Mutating a nanobody against a bacterial beta flower protein

The target is a bacterial 4-fold beta flower domain-containing protein.

Target sequence: MTIVHNLFDSSGEWIAFRIGKNIYNSDADWIGWLPWDDNDVVTTDGEYLGTITNENRLYYFSSKPYRGYPGYPGYPGYPGYPGYPGFAGYSPLPFGAEDVILPKPE

Starting nanobody, numbered sequentially rather than by an antibody scheme: EVQLVESGGGVVQPGGSLRLSCAASGFTVGSSAMYWYRQAAGIERELIASILPDGKTYYVDSVKGRFTISRDNSENTMYLQMNSLRAEDTGLYYCAASVLQSIAEYVIYWGQGTLVTVSS

Every structure and binding effect described here is computed, and none is measured.

1. What do Y35W and L52N do together? The nanobody's Tyr35, in CDR1, rests on target Gly80 and hydrogen-bonds to the backbone of target Tyr81, a residue that Leu52 in CDR2 also touches. Result: Predicted binding is weaker, so the starting design remains the parent. Both new side chains keep their packing partners, but Trp35 lacks the hydrogen bond. That loss may be the cost, though Asn52 could share the blame.

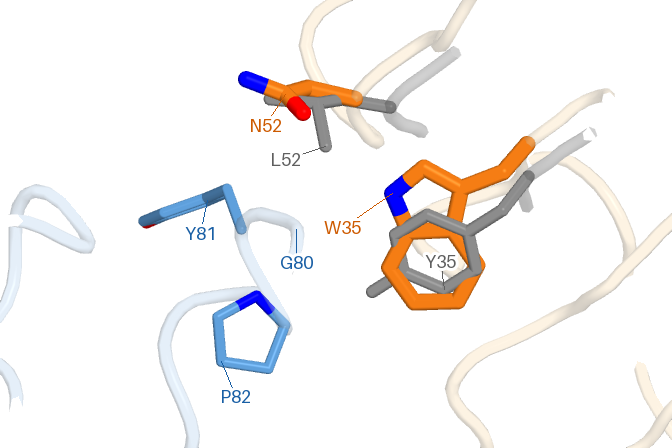
Y35W and L52N near target Gly80, Tyr81 and Pro82, with old side chains in gray, new ones in orange and target residues in blue. Dashes in these pictures mark polar contacts in a single prediction; the text follows the consensus of the predictions, so the two can differ.

2. How does L52T fare alongside E105I? The nanobody's Leu52 lies against target Tyr81, and its Glu105, in CDR3, against target Ile3. Result: The modelled interaction gets stronger, and this candidate becomes the parent. Both contacts persist. Isoleucine plausibly suits a hydrophobic neighbor better than charged glutamate does, but neither mutation is tested alone.

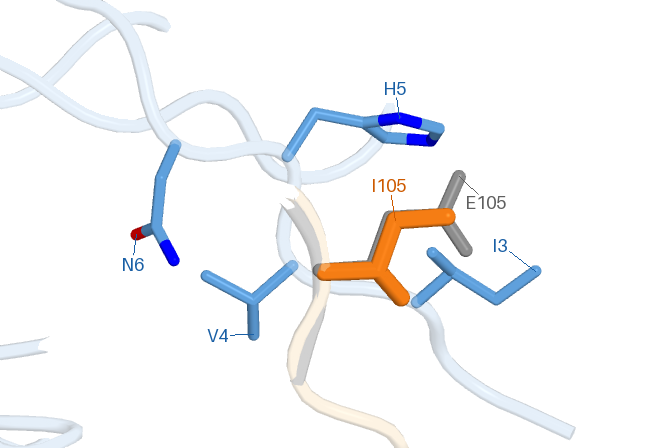
E105I beside target Ile3, Val4, His5 and Asn6.

3. What happens when S98Y puts a ring in place of a CDR3 serine? Ser98 touches target Pro82 and hydrogen-bonds to its backbone. Result: Predicted binding is much weaker, and the serine stays. Tyr98 contacts target Val4 and Pro82, and its hydrogen bond goes to the backbone of target Pro79 instead. Despite the added contact, the ring is probably too bulky for this spot.

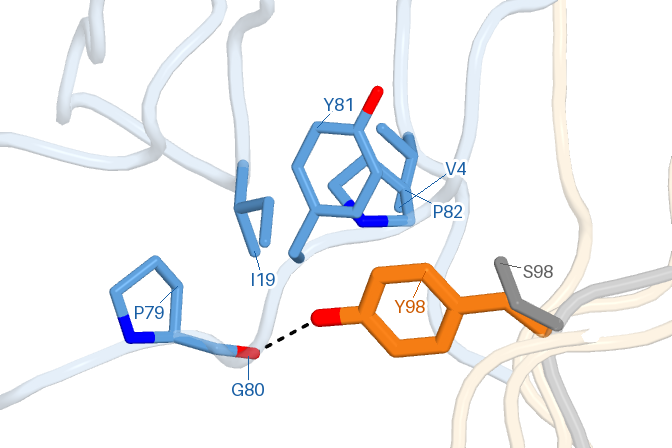
S98Y among target Val4, Ile19 and Pro79 through Pro82.

4. What is the effect of Y58L? Tyr58, in CDR2, leans on target Tyr78. Result: The modelled interaction gets weaker, leaving the parent as it is. Leu58 only grazes the target tyrosine, which suggests that a shorter, branched side chain cannot replace the broad face of an aromatic ring.

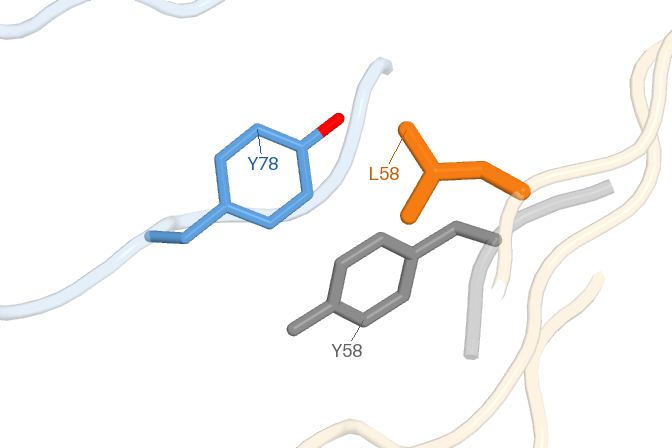
Y58L next to target Tyr78.

5. What comes of pairing L100K with Y106I in CDR3? Leu100 sits on target Pro85. The nanobody's Tyr106 pairs its backbone with target Val4, touches target Val4, Asn6, Pro82, Gly83 and Pro85, and hydrogen-bonds to the target backbone at Gly83 and Tyr84. Result: Predicted binding is about the same, and the parent is kept. Lys100 hydrogen-bonds to the Pro85 backbone, while Ile106 retains the backbone pairing and the packing against Val4 and Pro82. New contacts from the nanobody's Tyr37, Ile105 and Val107 may offset what leaves with the ring.

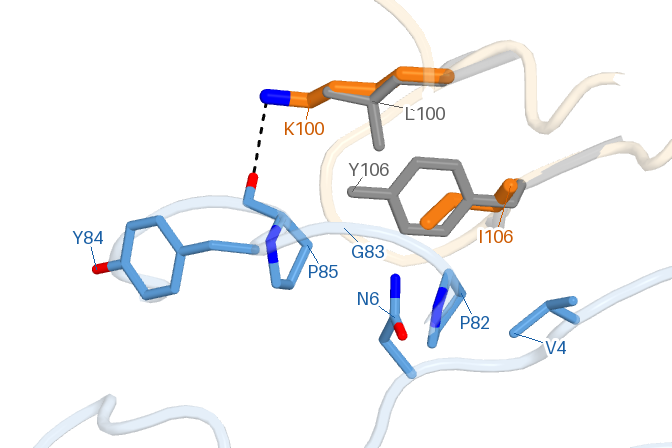
Y106I and L100K with target Val4, Asn6 and Pro82 through Pro85.

6. How does the model respond to K56R? Lys56, in CDR2, has no lasting contact with the target. Result: The modelled interaction is essentially unchanged, and the mutation is not carried forward. Arg56 finds no steady partner either, so exchanging these positive side chains likely matters little to the interface.

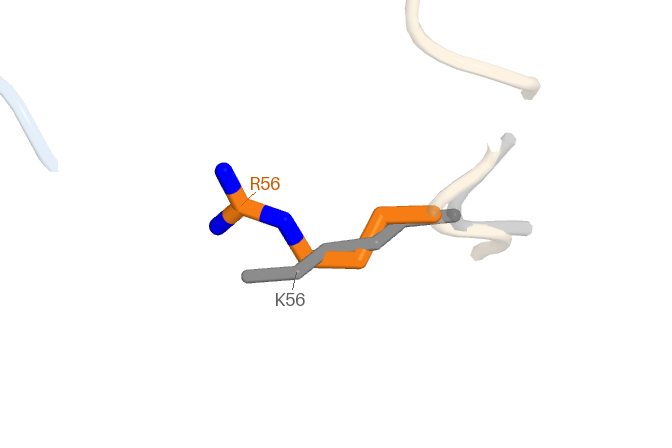
K56R, with no target residue near enough to show.

7. What if Y58L is combined with I108T? The nanobody's Tyr58 contacts target Tyr78, while Ile108 in CDR3 pairs its backbone with target Thr2 and nestles against target Thr2 and Val4. Result: Predicted binding is far weaker, and the parent stands. No reliable bound structure emerges, so new contacts cannot be read. Y58L alone is less damaging, which suggests that a smaller, polar residue at 108 adds to the harm.

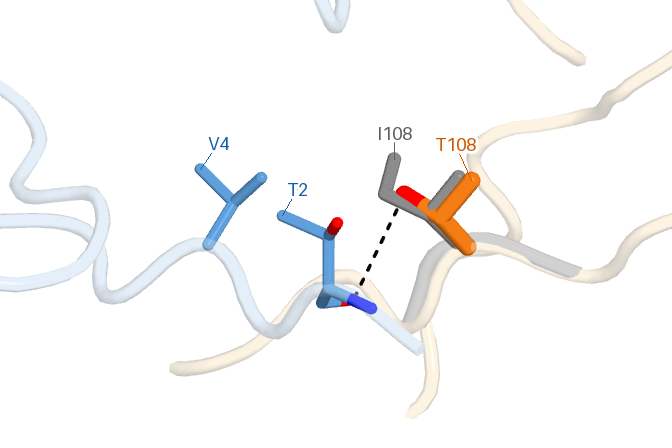
I108T with target Thr2 and Val4.

8. What does Y106T do on its own? Besides pairing its backbone with target Val4, the nanobody's Tyr106 spans from target Val4 and Asn6 to the target loop at Pro82 through Pro85, where it makes hydrogen bonds. Result: Predicted binding is stronger, making this candidate the parent. Thr106 gives up the loop, keeps both interactions with Val4 and gains a hydrogen bond to Asn6. The nanobody's Ile105 and Val107 now reach target His5 and Ile3, and its Tyr37 bonds to the backbone of target Pro79, although its Ala33 and Ile108 each lose a contact. A short, hydroxyl-bearing residue that favors strands seems well suited to lying beside the target's strand.

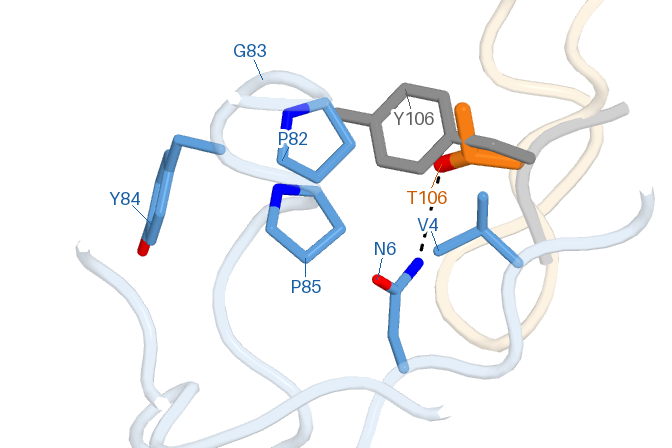
Y106T beside target Val4, Asn6 and Pro82 through Pro85.

9. How does T106L compare? The parent's Thr106 pairs with and touches target Val4, and hydrogen-bonds to target Asn6. Result: The modelled interaction gets weaker, so threonine is retained. Leu106 holds on to Val4 and adds contact with target Pro82, but its side chain cannot hydrogen-bond. The extra packing apparently does not repay the lost link to Asn6.

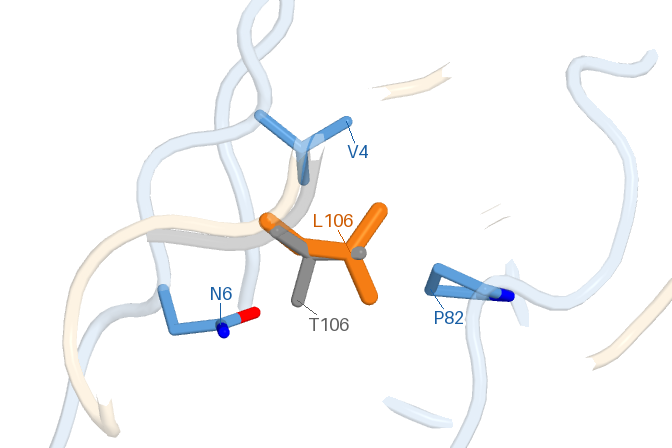
T106L near target Val4, Asn6 and Pro82.

10. What follows from I108L, a swap between isomers? The nanobody's Ile108 pairs its backbone with target Thr2 and rests on target Val4. Result: Predicted binding is weaker, and the parent keeps isoleucine. Leu108 preserves the pairing but leaves Val4 for target Gly80 and Pro82. The nanobody's Tyr35, Tyr37 and Tyr58 each lose a contact with that target loop, so side-chain branching here may influence how the whole binder sits.

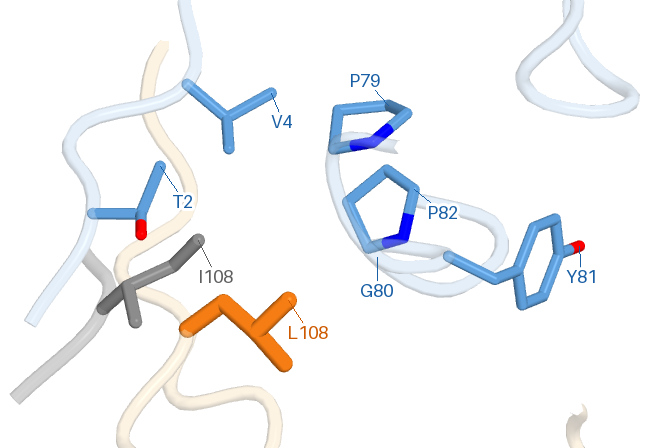
I108L with target Thr2, Val4 and Pro79 through Pro82.

11. What does a long, charged side chain do in T106R? The nanobody's Thr106 lies on target Val4 and hydrogen-bonds to target Asn6. Result: The modelled interaction weakens, and the candidate is set aside. Arg106 keeps the Val4 contacts and bonds to the target backbone at Pro82, Gly83 and Tyr84, but the Asn6 bond disappears and the nanobody's Trp110 leaves target Met1. As with tyrosine, reaching the loop seems worth less than a compact fit by Asn6.

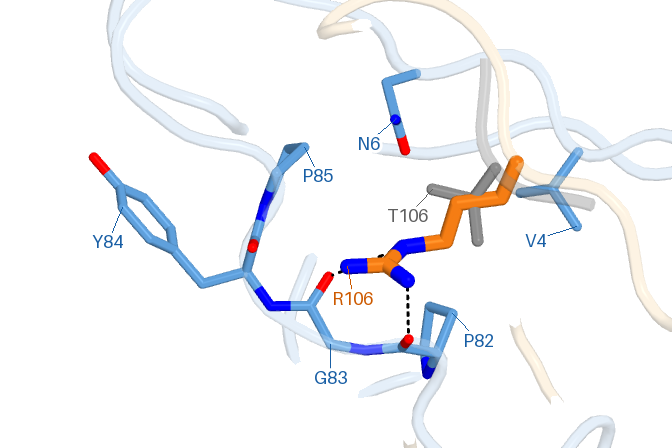
T106R among target Val4, Asn6 and Pro82 through Pro85.

12. How does Y58W play out? The nanobody's Tyr58 sits against target Tyr78. Result: Predicted binding stays about level, and the parent does not change. Trp58 keeps that contact. Elsewhere, the nanobody's Ile108 regains packing with target Thr2, while its Tyr37 loses the bond to target Pro79. Taken with Y58L, this suggests that either aromatic ring can do the job.

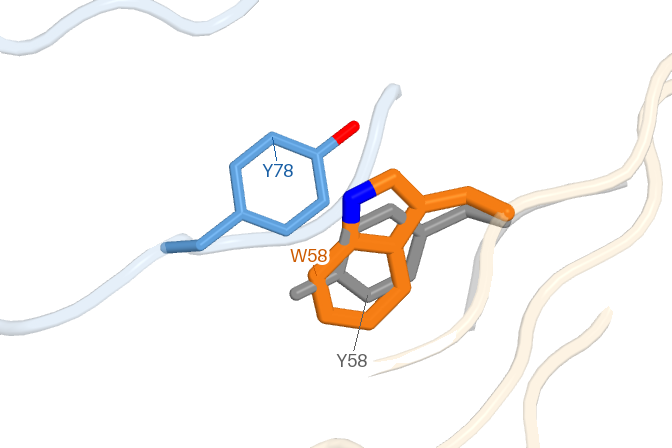
Y58W next to target Tyr78.

13. What do L100F and I105K bring to CDR3? Leu100 touches target Pro85, and the nanobody's Ile105 touches target Ile3 and His5. Result: Together they make the modelled interaction weaker, and neither is kept. Phe100 spreads over target Gly83, Tyr84 and Pro85, whereas Lys105 keeps Ile3 but loses His5. A charge beside Ile3 may be unfavorable, as with the original glutamate, but the two effects cannot be separated.

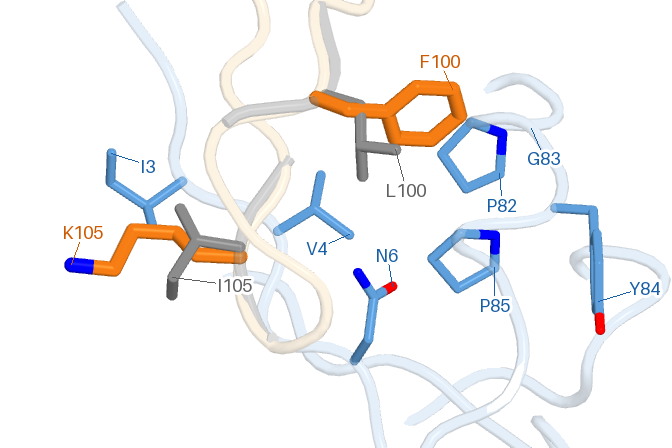
I105K and L100F near target Ile3, Val4, Asn6 and Pro82 through Pro85.

14. What about S98F, a ring without a hydroxyl? In this parent, Ser98 rests against target Pro82. Result: Predicted binding is much weaker, so serine remains. Phe98 contacts target Gly80, Tyr81 and Pro82, while the nanobody's Tyr37, Tyr58 and Trp110 all lose contacts. Since tyrosine also fares badly here, bulk is the likely problem.

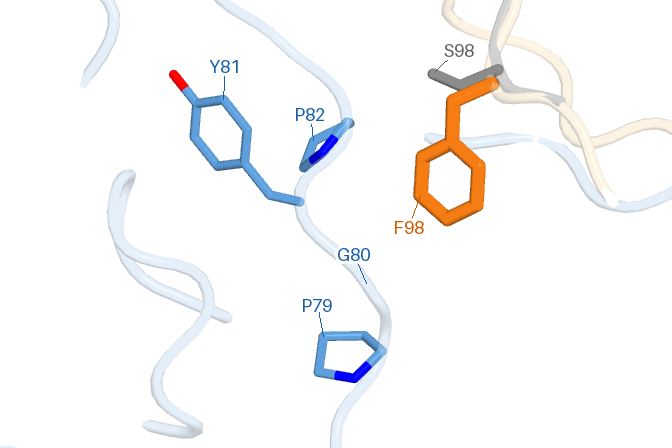
S98F beside target Pro79, Gly80, Tyr81 and Pro82.

15. Where does combining A33Y with I103F lead? Ala33 in CDR1 just brushes target Tyr81. Ile103 in CDR3 bonds through its backbone to target Asn6 and fits against target Phe8, Gly86, Phe87 and Ala88. Result: The modelled interaction gets weaker, and both mutations are dropped. Tyr33 reaches target Tyr81 and Gly83, but Phe103 loses Gly86 and Phe87, and the nanobody's Tyr58 and Ile105 also shed contacts. Either larger residue could be disturbing the fit.

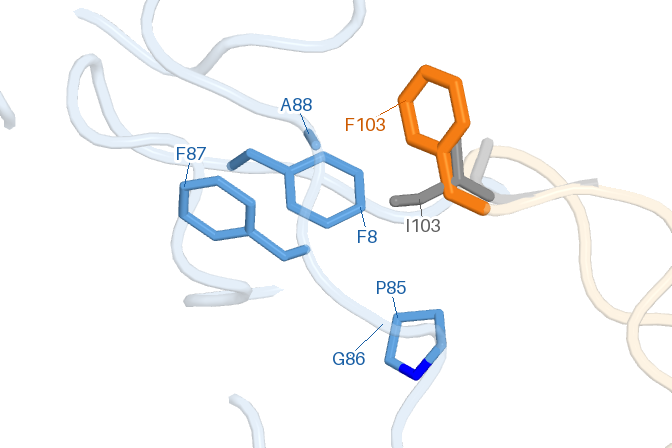
I103F with target Phe8 and Pro85 through Ala88.

16. What does A33D do at that same CDR1 position? Ala33 makes only glancing contact with target Tyr81. Result: Predicted binding is stronger, and this candidate takes over as parent. Asp33 merely skims target Gly83, so its own contacts do not explain the gain. The effect may be indirect: the nanobody's Tyr35 shifts its packing from target Gly80 to Tyr81, while its Tyr37 meets target Tyr78, releases Pro79 and replaces Tyr35 in bonding to the Tyr81 backbone.

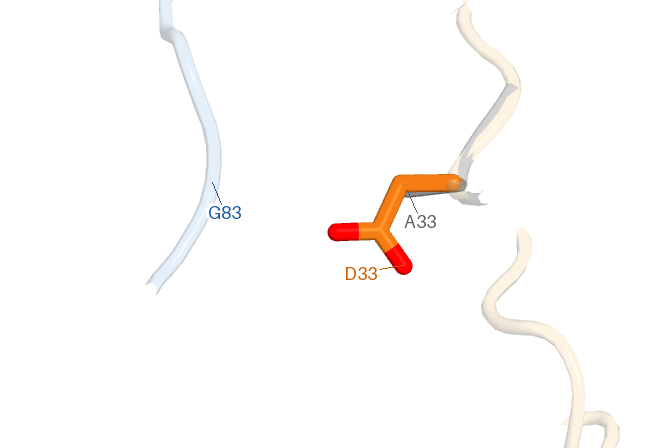
A33D near target Gly83, with the old binder laid onto the new pose.

17. How do L100D and T106F behave together? The nanobody's Leu100 contacts target Pro85, and its Thr106 pairs with target Val4, bonds to target Asn6 and now touches target Pro82. Result: The parent stays, because predicted binding is weaker. Asp100 has no stable partner, and Phe106 gains target Tyr84 and Pro85 but forfeits the Asn6 bond. Either loss, or both, could be responsible.

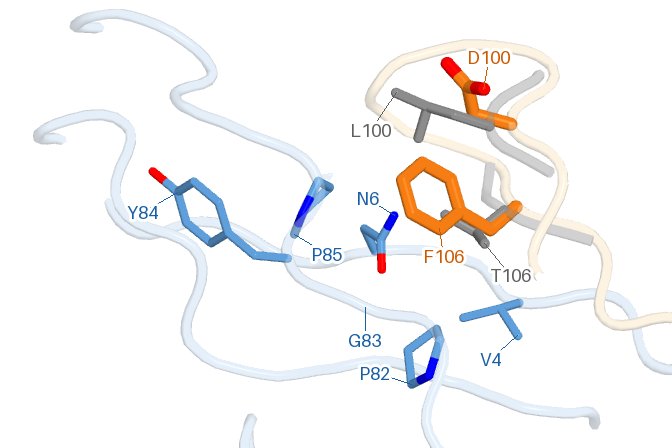
T106F and L100D with target Val4, Asn6 and Pro82 through Pro85.

The best design overall is candidate 16, which carries A33D, L52T, E105I and Y106T. Its predicted binding is far stronger than that of the start, and its interface is modelled with confidence.

Final sequence: EVQLVESGGGVVQPGGSLRLSCAASGFTVGSSDMYWYRQAAGIERELIASITPDGKTYYVDSVKGRFTISRDNSENTMYLQMNSLRAEDTGLYYCAASVLQSIAITVIYWGQGTLVTVSS

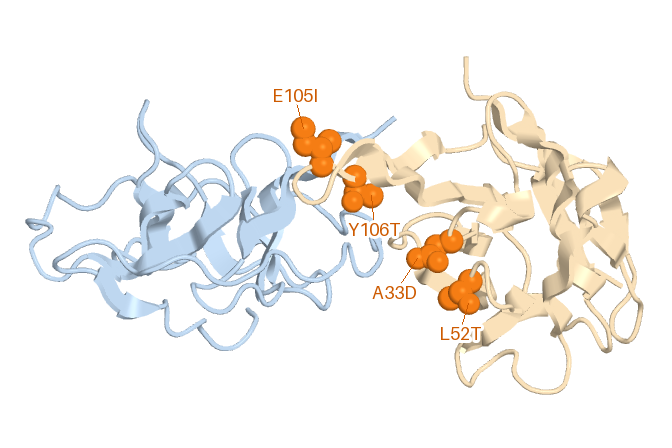
The final complex, with the target in pale blue, the nanobody in pale orange and side chains that differ from the start as orange spheres.

What does this target want from a binder? The predictions favor a CDR3 that runs along the target's first strand, with binder Ala104, Thr106 and Ile108 pairing backbones with target Asn6, Val4 and Thr2. They prefer threonine at 106, where it also bonds to Asn6, isoleucine at 108 and a small residue at 98. Paired mutations give less direct support for aliphatic side chains at 100, 103 and 105.

The framework also contributes in the final model: binder Tyr37 and Glu44 join Tyr35 of CDR1 on the target loop between Tyr75 and Tyr81, and binder Trp110 joins Val107 and Tyr109 around target Met1. Aspartate is favored over alanine at binder position 33, perhaps indirectly. An aromatic residue looks safest at 58, although it is not among the final contacts.

The predictions argue most strongly against rings at 98 and against combining Y58L with I108T. They also discourage trading Thr106 for a larger residue, even one that touches more of the target.